The target is a YdhG-like domain-containing protein from Rhodobacterales: MKFPFASQQVEEAYDLSDREAREGLLQLREMIFDTAQAQPDIGVIEETLRWGQPAYLTPETKAGSTIRLGVPKTARFALFVHCQSRLIPEYLAEYPMWDRVEGTRAVLFDHVAEIDPLRHGWLIEQALTYRLRKKKAGK

Our starting binder is this nanobody: QVQLVESGGGLVQAGGSLRLSCAASGITVSSNLMAWYRQDPGKQRALVARIPGKDETIYDDSVKGRFTISRDNAKNTVHLQMNSLKPEDTAVYYCNAYDFKTGQDYWGQGTQVTVSS

Computed backbone of the complex, before any changes:
């Protein structure tokens, strides 16, 4: 495991019977840690649980907005962002006509092959730098 | 008001070909996310192929090189060309559309594909 789980409880949250969902969520998890490792301004990622779902925070720097990973009703797996952020609308403006989304809170996946390191990596980076980018823009 | 009507399913010998068609009304195939899913008995629907509004198509590994998804924008129709069929491809095949304006998924009635050994 390139990035060890923060706890047994988090590891258990990834122990899904749906292997497609498990593999997809683990790939997104790796992208989250890779993004933070490449950008020191993000700082250390705190991995924990929110509503039983793995959650990824930037508590020391407060640079980002929380990412959650999990299984929604409407897809095999999803990348969740804070629904009151502008992350999903901004993502759709940058990468139109690629992905199914759920309102302002999630990008939806039904297959591991739908994960794109470029565009989903971009969304992850935007989430992990969300508050940092607002400070630099004077907002 | 969105309707997706699949056709082209049937019984075919292993190694044969079928061409599935999905005629759409109430949604424009050229500007929305179109896909084919299949469902084996007792399992969830699984993505077979997806054609987004851009050029990049997505295929399940088990069908790559054998299946091709395409759009005919003039007829508002999506196709799945299925070549070199195997008994493992036996399933009900569903057309799916995702409307980017409303965020709604739509499904066709399904068409049975049966590949005999």
């Amino acid at each position: 495991m390139k990035f060890p789980f923060a706890s047994q409880q988090v590891e258990e949250a990834y122990d899904l019977s749906d292997r497609e969902a498990r593999e997809g969520l683990l790939q997104l998890r790796e992208m989250i840690f890779d993004t933070a490792q490449a950008q020191p301004d993000i700082g250390v990622i705190e991995e924990t649980l929110r509503w039983g779902q793995p959650a990824y925070l930037t508590p020391e720097t407060k640079a980002g907005s929380t990412i959650r990973l999990g299984v929604p009703k409407t897809a095999r797996f999803a990348l969740f962002v804070h629904c009151q952020s502008r992350l999903i609308p901004e993502y759709l403006a940058e990468y139109p006509m690629w992905d199914r989304v759920e309102g302002t809170r999630a990008v939806l996946f039904d297959h591991v092959a739908e994960i794109d390191p470029l565009r989903h990596g971009w969304l992850i980076e935007q989430a992990l730098t969300y508050r940092l980018r607002k400070k630099k823009a004077g907002k | 008001q969105v309707q997706l009507v699949e056709s082209g399913g049937g019984l075919v010998q292993a190694g044969g070909s079928l061409r599935l068609s999905c005629a759409a009304s109430g949604i424009t195939v050229s500007s929305n996310l179109m896909a084919w899913y299949r469902q084996d008995p007792g399992k969830q629907r699984a993505l077979v192929a997806r054609i987004p509004g851009k050029d990049e198509t997505i295929y399940d590994d088990s069908v790559k090189g054998r299946f091709t998804i395409s759009r005919d924008n003039a007829k508002n129709t999506v196709h799945l060309q299925m070549n070199s069929l195997k008994p493992e491809d036996t399933a009900v095949y569903y057309c799916n559309a995702y409307d980017f304006k409303t965020g709604q998924d739509y499904w066709g009635q399904g068409t049975q594909v049966t590949v005999s050994s």

Every structure and outcome here is a computed prediction, and none has been tested by experiment.

We begin with p.Gly103Gln, numbering sequentially along each chain rather than by an antibody scheme. This glycine, in the binder's CDR3, has no lasting contact with the target. When the mutation is modelled, the complex is stabilized. The glutamine rests against target Val101 and hydrogen-bonds to the backbone of the target's own Gly103, while binder Lys54 picks up target Pro96. A longer polar side chain probably spans a gap that glycine leaves open. This variant becomes the parent sequence, the design we build on.

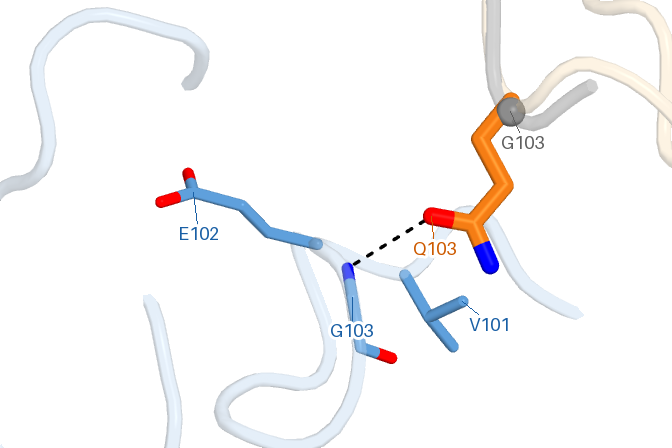
Here is p.Gly103Gln, with the old residue gray, the new one orange, and target Val101, Glu102 and Gly103 blue. Dashes in these pictures mark polar contacts in a single prediction; a bond that most other predictions lack is treated as absent in the text.

Next comes p.Gly53Pro/p.Glu56Val, in CDR2. Gly53 shares a backbone-to-backbone hydrogen bond with target Met97, and Glu56 lies against target Trp98. With this pair included, the binder is predicted to outbind the parent sequence. Proline trades the hydrogen bond for packing against Met97, valine stays on Trp98, and binder Lys54 lets go of target Pro96. Nonpolar side chains plausibly suit this greasy patch, though we cannot credit either mutation alone. Both join Gln103 in the parent sequence.

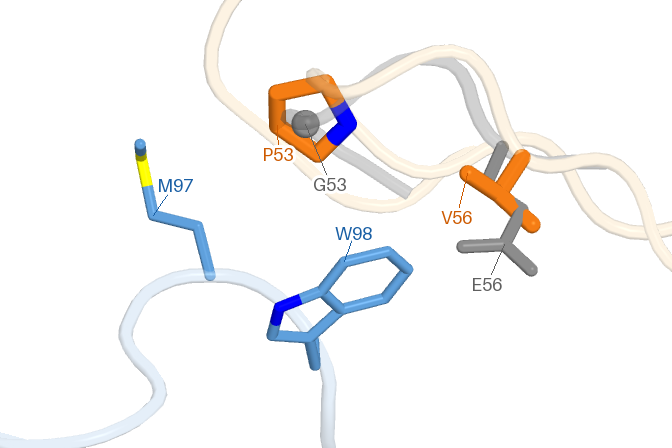
We see p.Gly53Pro/p.Glu56Val beside target Met97 and Trp98.

Now take p.Asn32Val/p.Lys54Gln. Asn32, in CDR1, makes no consistent contact, while Lys54, in CDR2, leans on target Trp98. This variant, modelled with the target, is seemingly a far weaker binder. It cannot be placed reliably, so we have no new contacts to read. Losing lysine's long chain beside the indole ring may matter, but so may the change in CDR1. We keep the parent sequence.

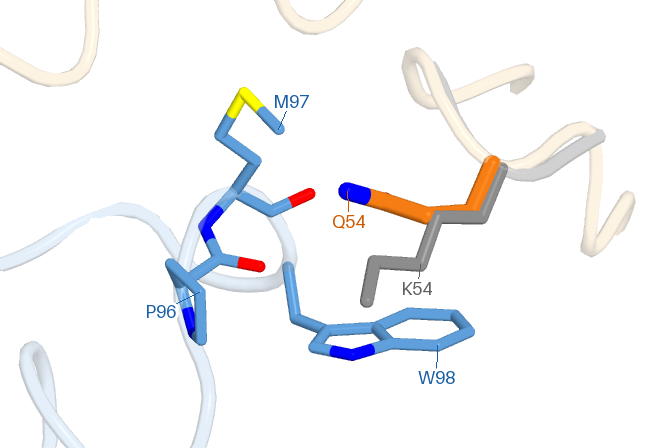
This is p.Lys54Gln near target Pro96, Met97 and Trp98, with the variant laid onto the parent's pose.

In p.Pro53Tyr/p.Lys54Leu, we change the neighbours that touch target Met97 and Trp98, respectively. The predicted complex is likely looser than with the parent sequence. Tyrosine still meets Met97, but leucine only grazes Trp98. The cost could come from that thinner contact, or from giving up proline's restraint on the loop.

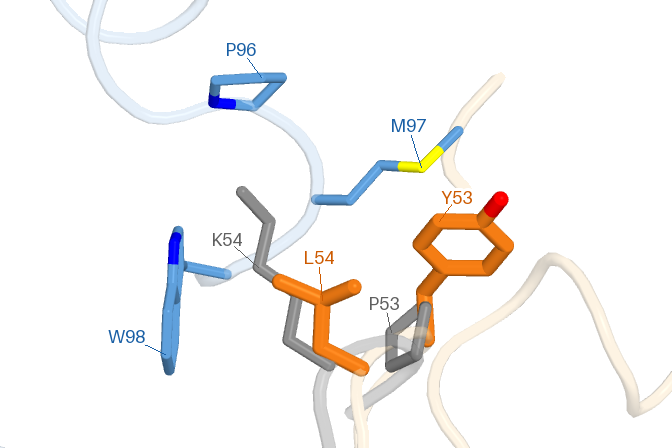
The pair p.Pro53Tyr/p.Lys54Leu appears with target Pro96, Met97 and Trp98.

Further along CDR2, p.Ile58Trp replaces a residue that sits against Ala113 and Glu114 in a target helix. When we model it, the complex is destabilized. Tryptophan touches target His111 and Ala113 and even hydrogen-bonds to the Ala113 backbone, but it leaves Glu114. The added bond apparently cannot make up for a poorer fit along the helix.

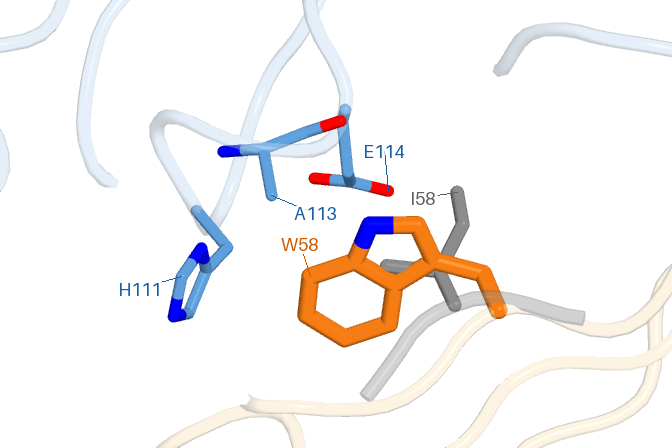
Here p.Ile58Trp is drawn with target His111, Ala113 and Glu114.

The variant p.Leu33Asn/p.Ile58Met changes that same isoleucine, together with a CDR1 leucine that rests on target Arg100. As long as both mutations are present, the binder is expected to underperform the parent sequence. Asparagine leaves Arg100 to hydrogen-bond with the backbone of target Trp98. Methionine touches target His111 and Ala113, and neither it nor binder Arg50 now packs against target Glu114. Either site could be responsible.

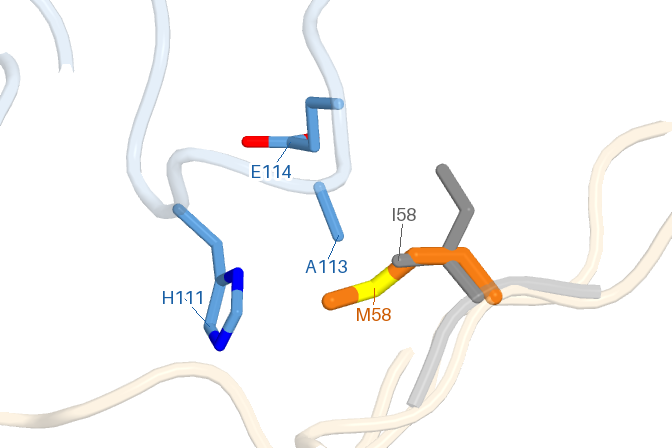
This view shows p.Ile58Met with target His111, Ala113 and Glu114.

Back in CDR3, consider p.Tyr98Asp. The binder's tyrosine lies along target Arg100 and hydrogen-bonds to the backbone of target Val101. Modelled in the complex, this variant appears to bind far more weakly, and no dependable binding position emerges. You might expect an acid to suit an arginine, but aspartate is short and lacks the broad face that probably supports Arg100.

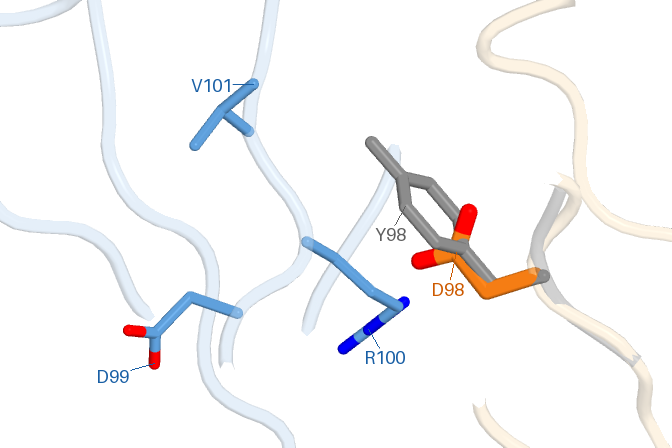
The p.Tyr98Asp variant is superimposed on the parent's pose, beside target Asp99, Arg100 and Val101.

With p.Leu33Val, we shorten the CDR1 side chain that touches target Arg100. The resulting complex is predicted to be looser than with the parent sequence. Valine misses Arg100 and merely brushes target Trp98. Leucine's nonpolar reach seems to matter, which also fits the asparagine we saw earlier.

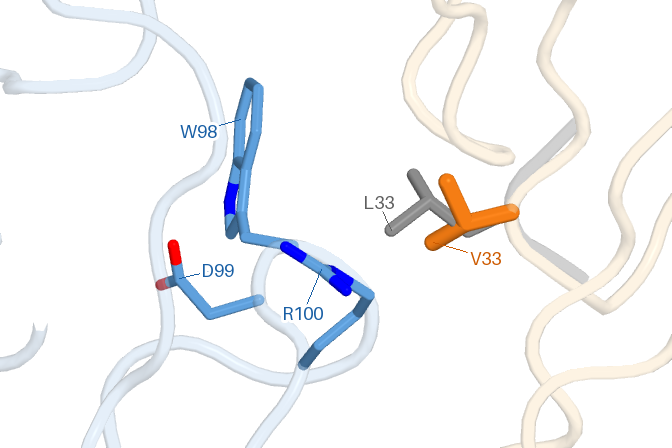
We see p.Leu33Val alongside target Trp98, Asp99 and Arg100.

Now p.Tyr98Gln puts a neutral amide in place of the tyrosine that meets target Arg100 and Val101. When this is modelled, the complex is greatly destabilized. Glutamine still touches Arg100 but loses the backbone bond. Elsewhere, binder Leu33 gains target Asp99, and binder Arg50 stops packing against target Glu114, meeting target Arg100 and forming a salt bridge with target Asp110. Framework Gln44 loses target Arg76 altogether. Without the ring, the binder seems to settle differently, and the new contacts do not compensate.

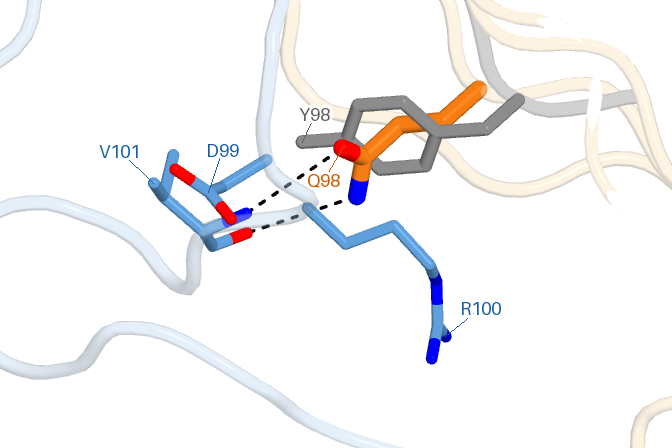
Here is p.Tyr98Gln with target Asp99, Arg100 and Val101.

In p.Val56Ile/p.Tyr98Leu, we replace that tyrosine again, along with the CDR2 valine on target Trp98. Carrying both mutations, the binder is predicted to fall far short of the parent sequence. Isoleucine keeps Trp98 and the new leucine touches target Arg100, yet binder Leu33 loses that arginine and binder Gln44 again parts from target Arg76. The resemblance to the glutamine variant points toward the missing ring, although the isoleucine may contribute.

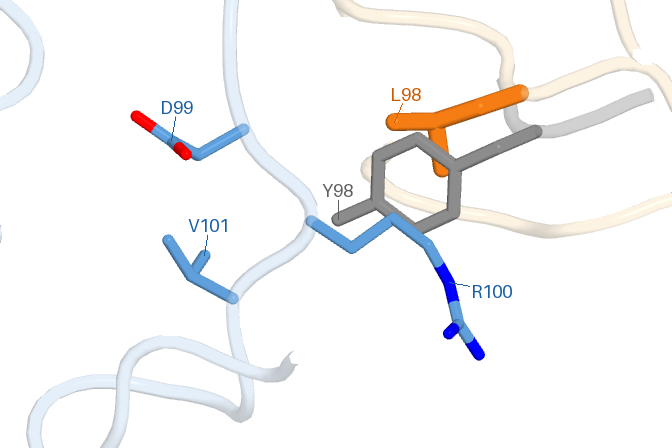
The mutation p.Tyr98Leu is shown beside target Asp99, Arg100 and Val101.

Next, p.Leu33Trp/p.Asp105Asn alters the leucine resting on target Arg100 and the CDR3 aspartate that forms a salt bridge with it. This variant, modelled with the target, looks like a much weaker binder. Its placement is too uncertain to give us contacts. Crowding by tryptophan and loss of the negative charge are both plausible causes.

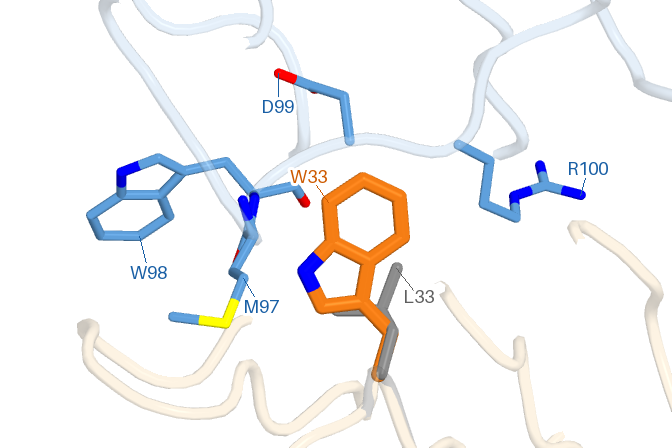
With the variant laid onto the parent's pose, p.Leu33Trp appears near target Met97 through Arg100.

What about p.Tyr98Phe? This removes only the hydroxyl from the residue that lies on target Arg100 and bonds to target Val101. The computed complex is likely about as tight as with the parent sequence. Phenylalanine keeps Arg100 and gives up the hydrogen bond. Set beside aspartate, glutamine and leucine, this suggests that the aromatic ring does most of the work, perhaps through a cation–π interaction. The parent sequence retains tyrosine.

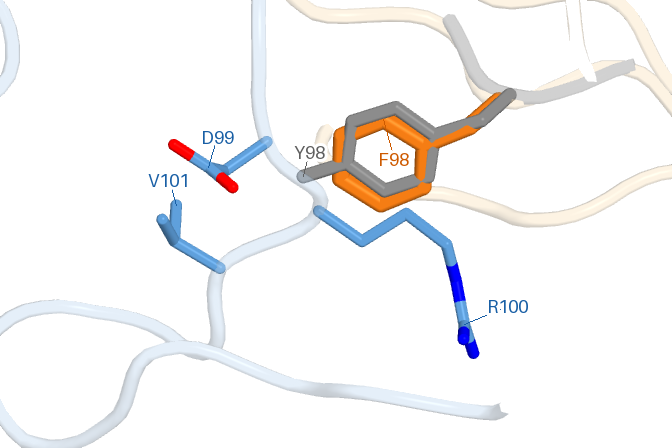
This is p.Tyr98Phe with target Asp99, Arg100 and Val101.

The mutation p.Asp105Tyr replaces the binder's salt-bridge partner for target Arg100. When it is modelled, the complex becomes less stable. Tyrosine does lie against the arginine, but the charge pairing is gone. So a ring seems to serve at binder position 98, whereas position 105 is better served by an acid.

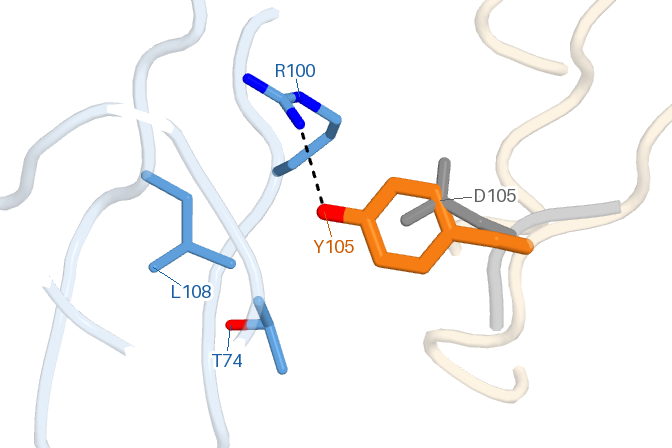
Here p.Asp105Tyr is drawn among target Thr74, Arg100 and Leu108.

Now consider p.Lys54Gly/p.Gln103Arg. The lysine contacts target Trp98, and the glutamine engages target Val101 and Gly103. As long as these mutations are included, the binder is expected to trail the parent sequence by a wide margin. There is no trustworthy arrangement to inspect. Glycine removes a side chain and may loosen CDR2, while arginine may fit poorly where glutamine sat, but we cannot separate the effects.

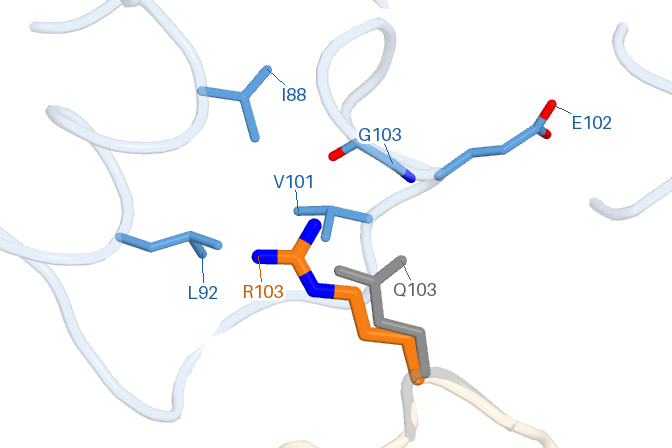
We see p.Gln103Arg near target Val101, Glu102 and Gly103, with the variant superimposed on the parent's pose.

With p.Ile58Leu, we move a methyl branch on the residue facing target Ala113 and Glu114. The modelled variant is seemingly little different as a binder. Leucine holds both contacts. Binder Arg50 gains a hydrogen bond to the backbone of target Trp98 and exchanges one like-charged neighbour, target Arg100, for another, target Arg119. Unlike tryptophan and methionine, leucine stays on Glu114, which may be why it is tolerated. We keep isoleucine.

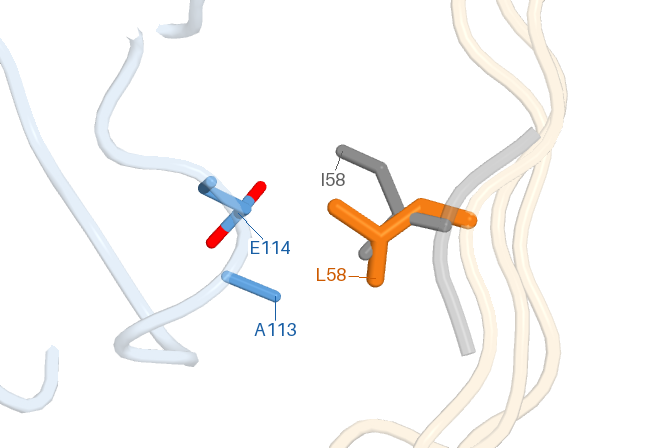
This view shows p.Ile58Leu beside target Ala113 and Glu114.

The variant p.Lys54Phe puts a ring in place of the lysine lying on target Trp98. Its predicted complex is likely far looser than with the parent sequence. Phenylalanine turns up against target Pro89 instead, and binder Gln44 loses target Arg76, suggesting that the whole binder shifts. Lysine's flexible, positively charged chain may suit the tryptophan in a way that a rigid ring does not.

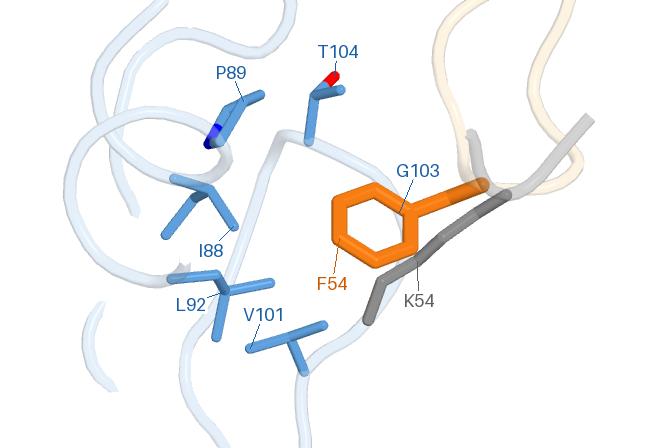
Here is p.Lys54Phe near target Ile88, Pro89 and Leu92, with the parent binder laid onto the new pose.

Our best design, then, is p.Gly53Pro/p.Glu56Val/p.Gly103Gln. It is predicted to bind far better than the starting nanobody, and its interface is modelled with confidence.

Its sequence is: QVQLVESGGGLVQAGGSLRLSCAASGITVSSNLMAWYRQDPGKQRALVARIPPKDVTIYDDSVKGRFTISRDNAKNTVHLQMNSLKPEDTAVYYCNAYDFKTQQDYWGQGTQVTVSS

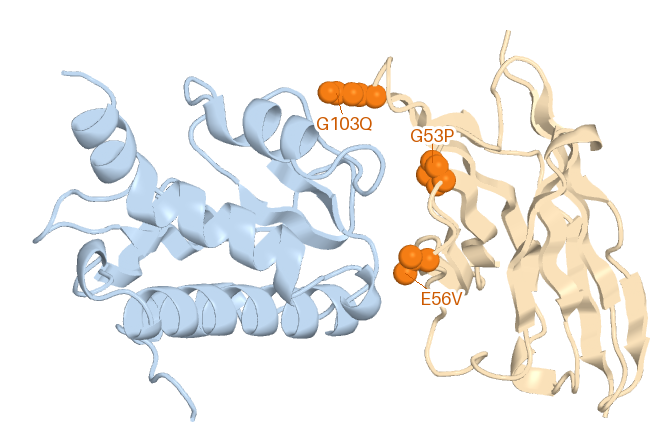
The whole final complex shows the target in pale blue, the binder in pale orange, and the mutated side chains as orange spheres.

So what does this target want? The predictions favor a binder that closely follows the target loop from Met97 to Gly103. Around target Arg100, that means an aromatic ring at binder position 98, leucine's reach at 33 and an acid at 105. Over target Met97 and Trp98, they favor binder Pro53 and Val56, taken together, with Lys54 retained, and binder Gln103 extends the grip to the target's backbone. Against the target helix, isoleucine or leucine suits binder position 58. Binder Arg50, Pro52 and Phe100 and framework Tyr37, Gln44, Leu47 and Asp60 also make contacts, though no variant tests them. What the predictions advise against is removing the binder's ring at 98, shortening 33, giving up the charge at 105, or putting a bulky aromatic at 54 or 58.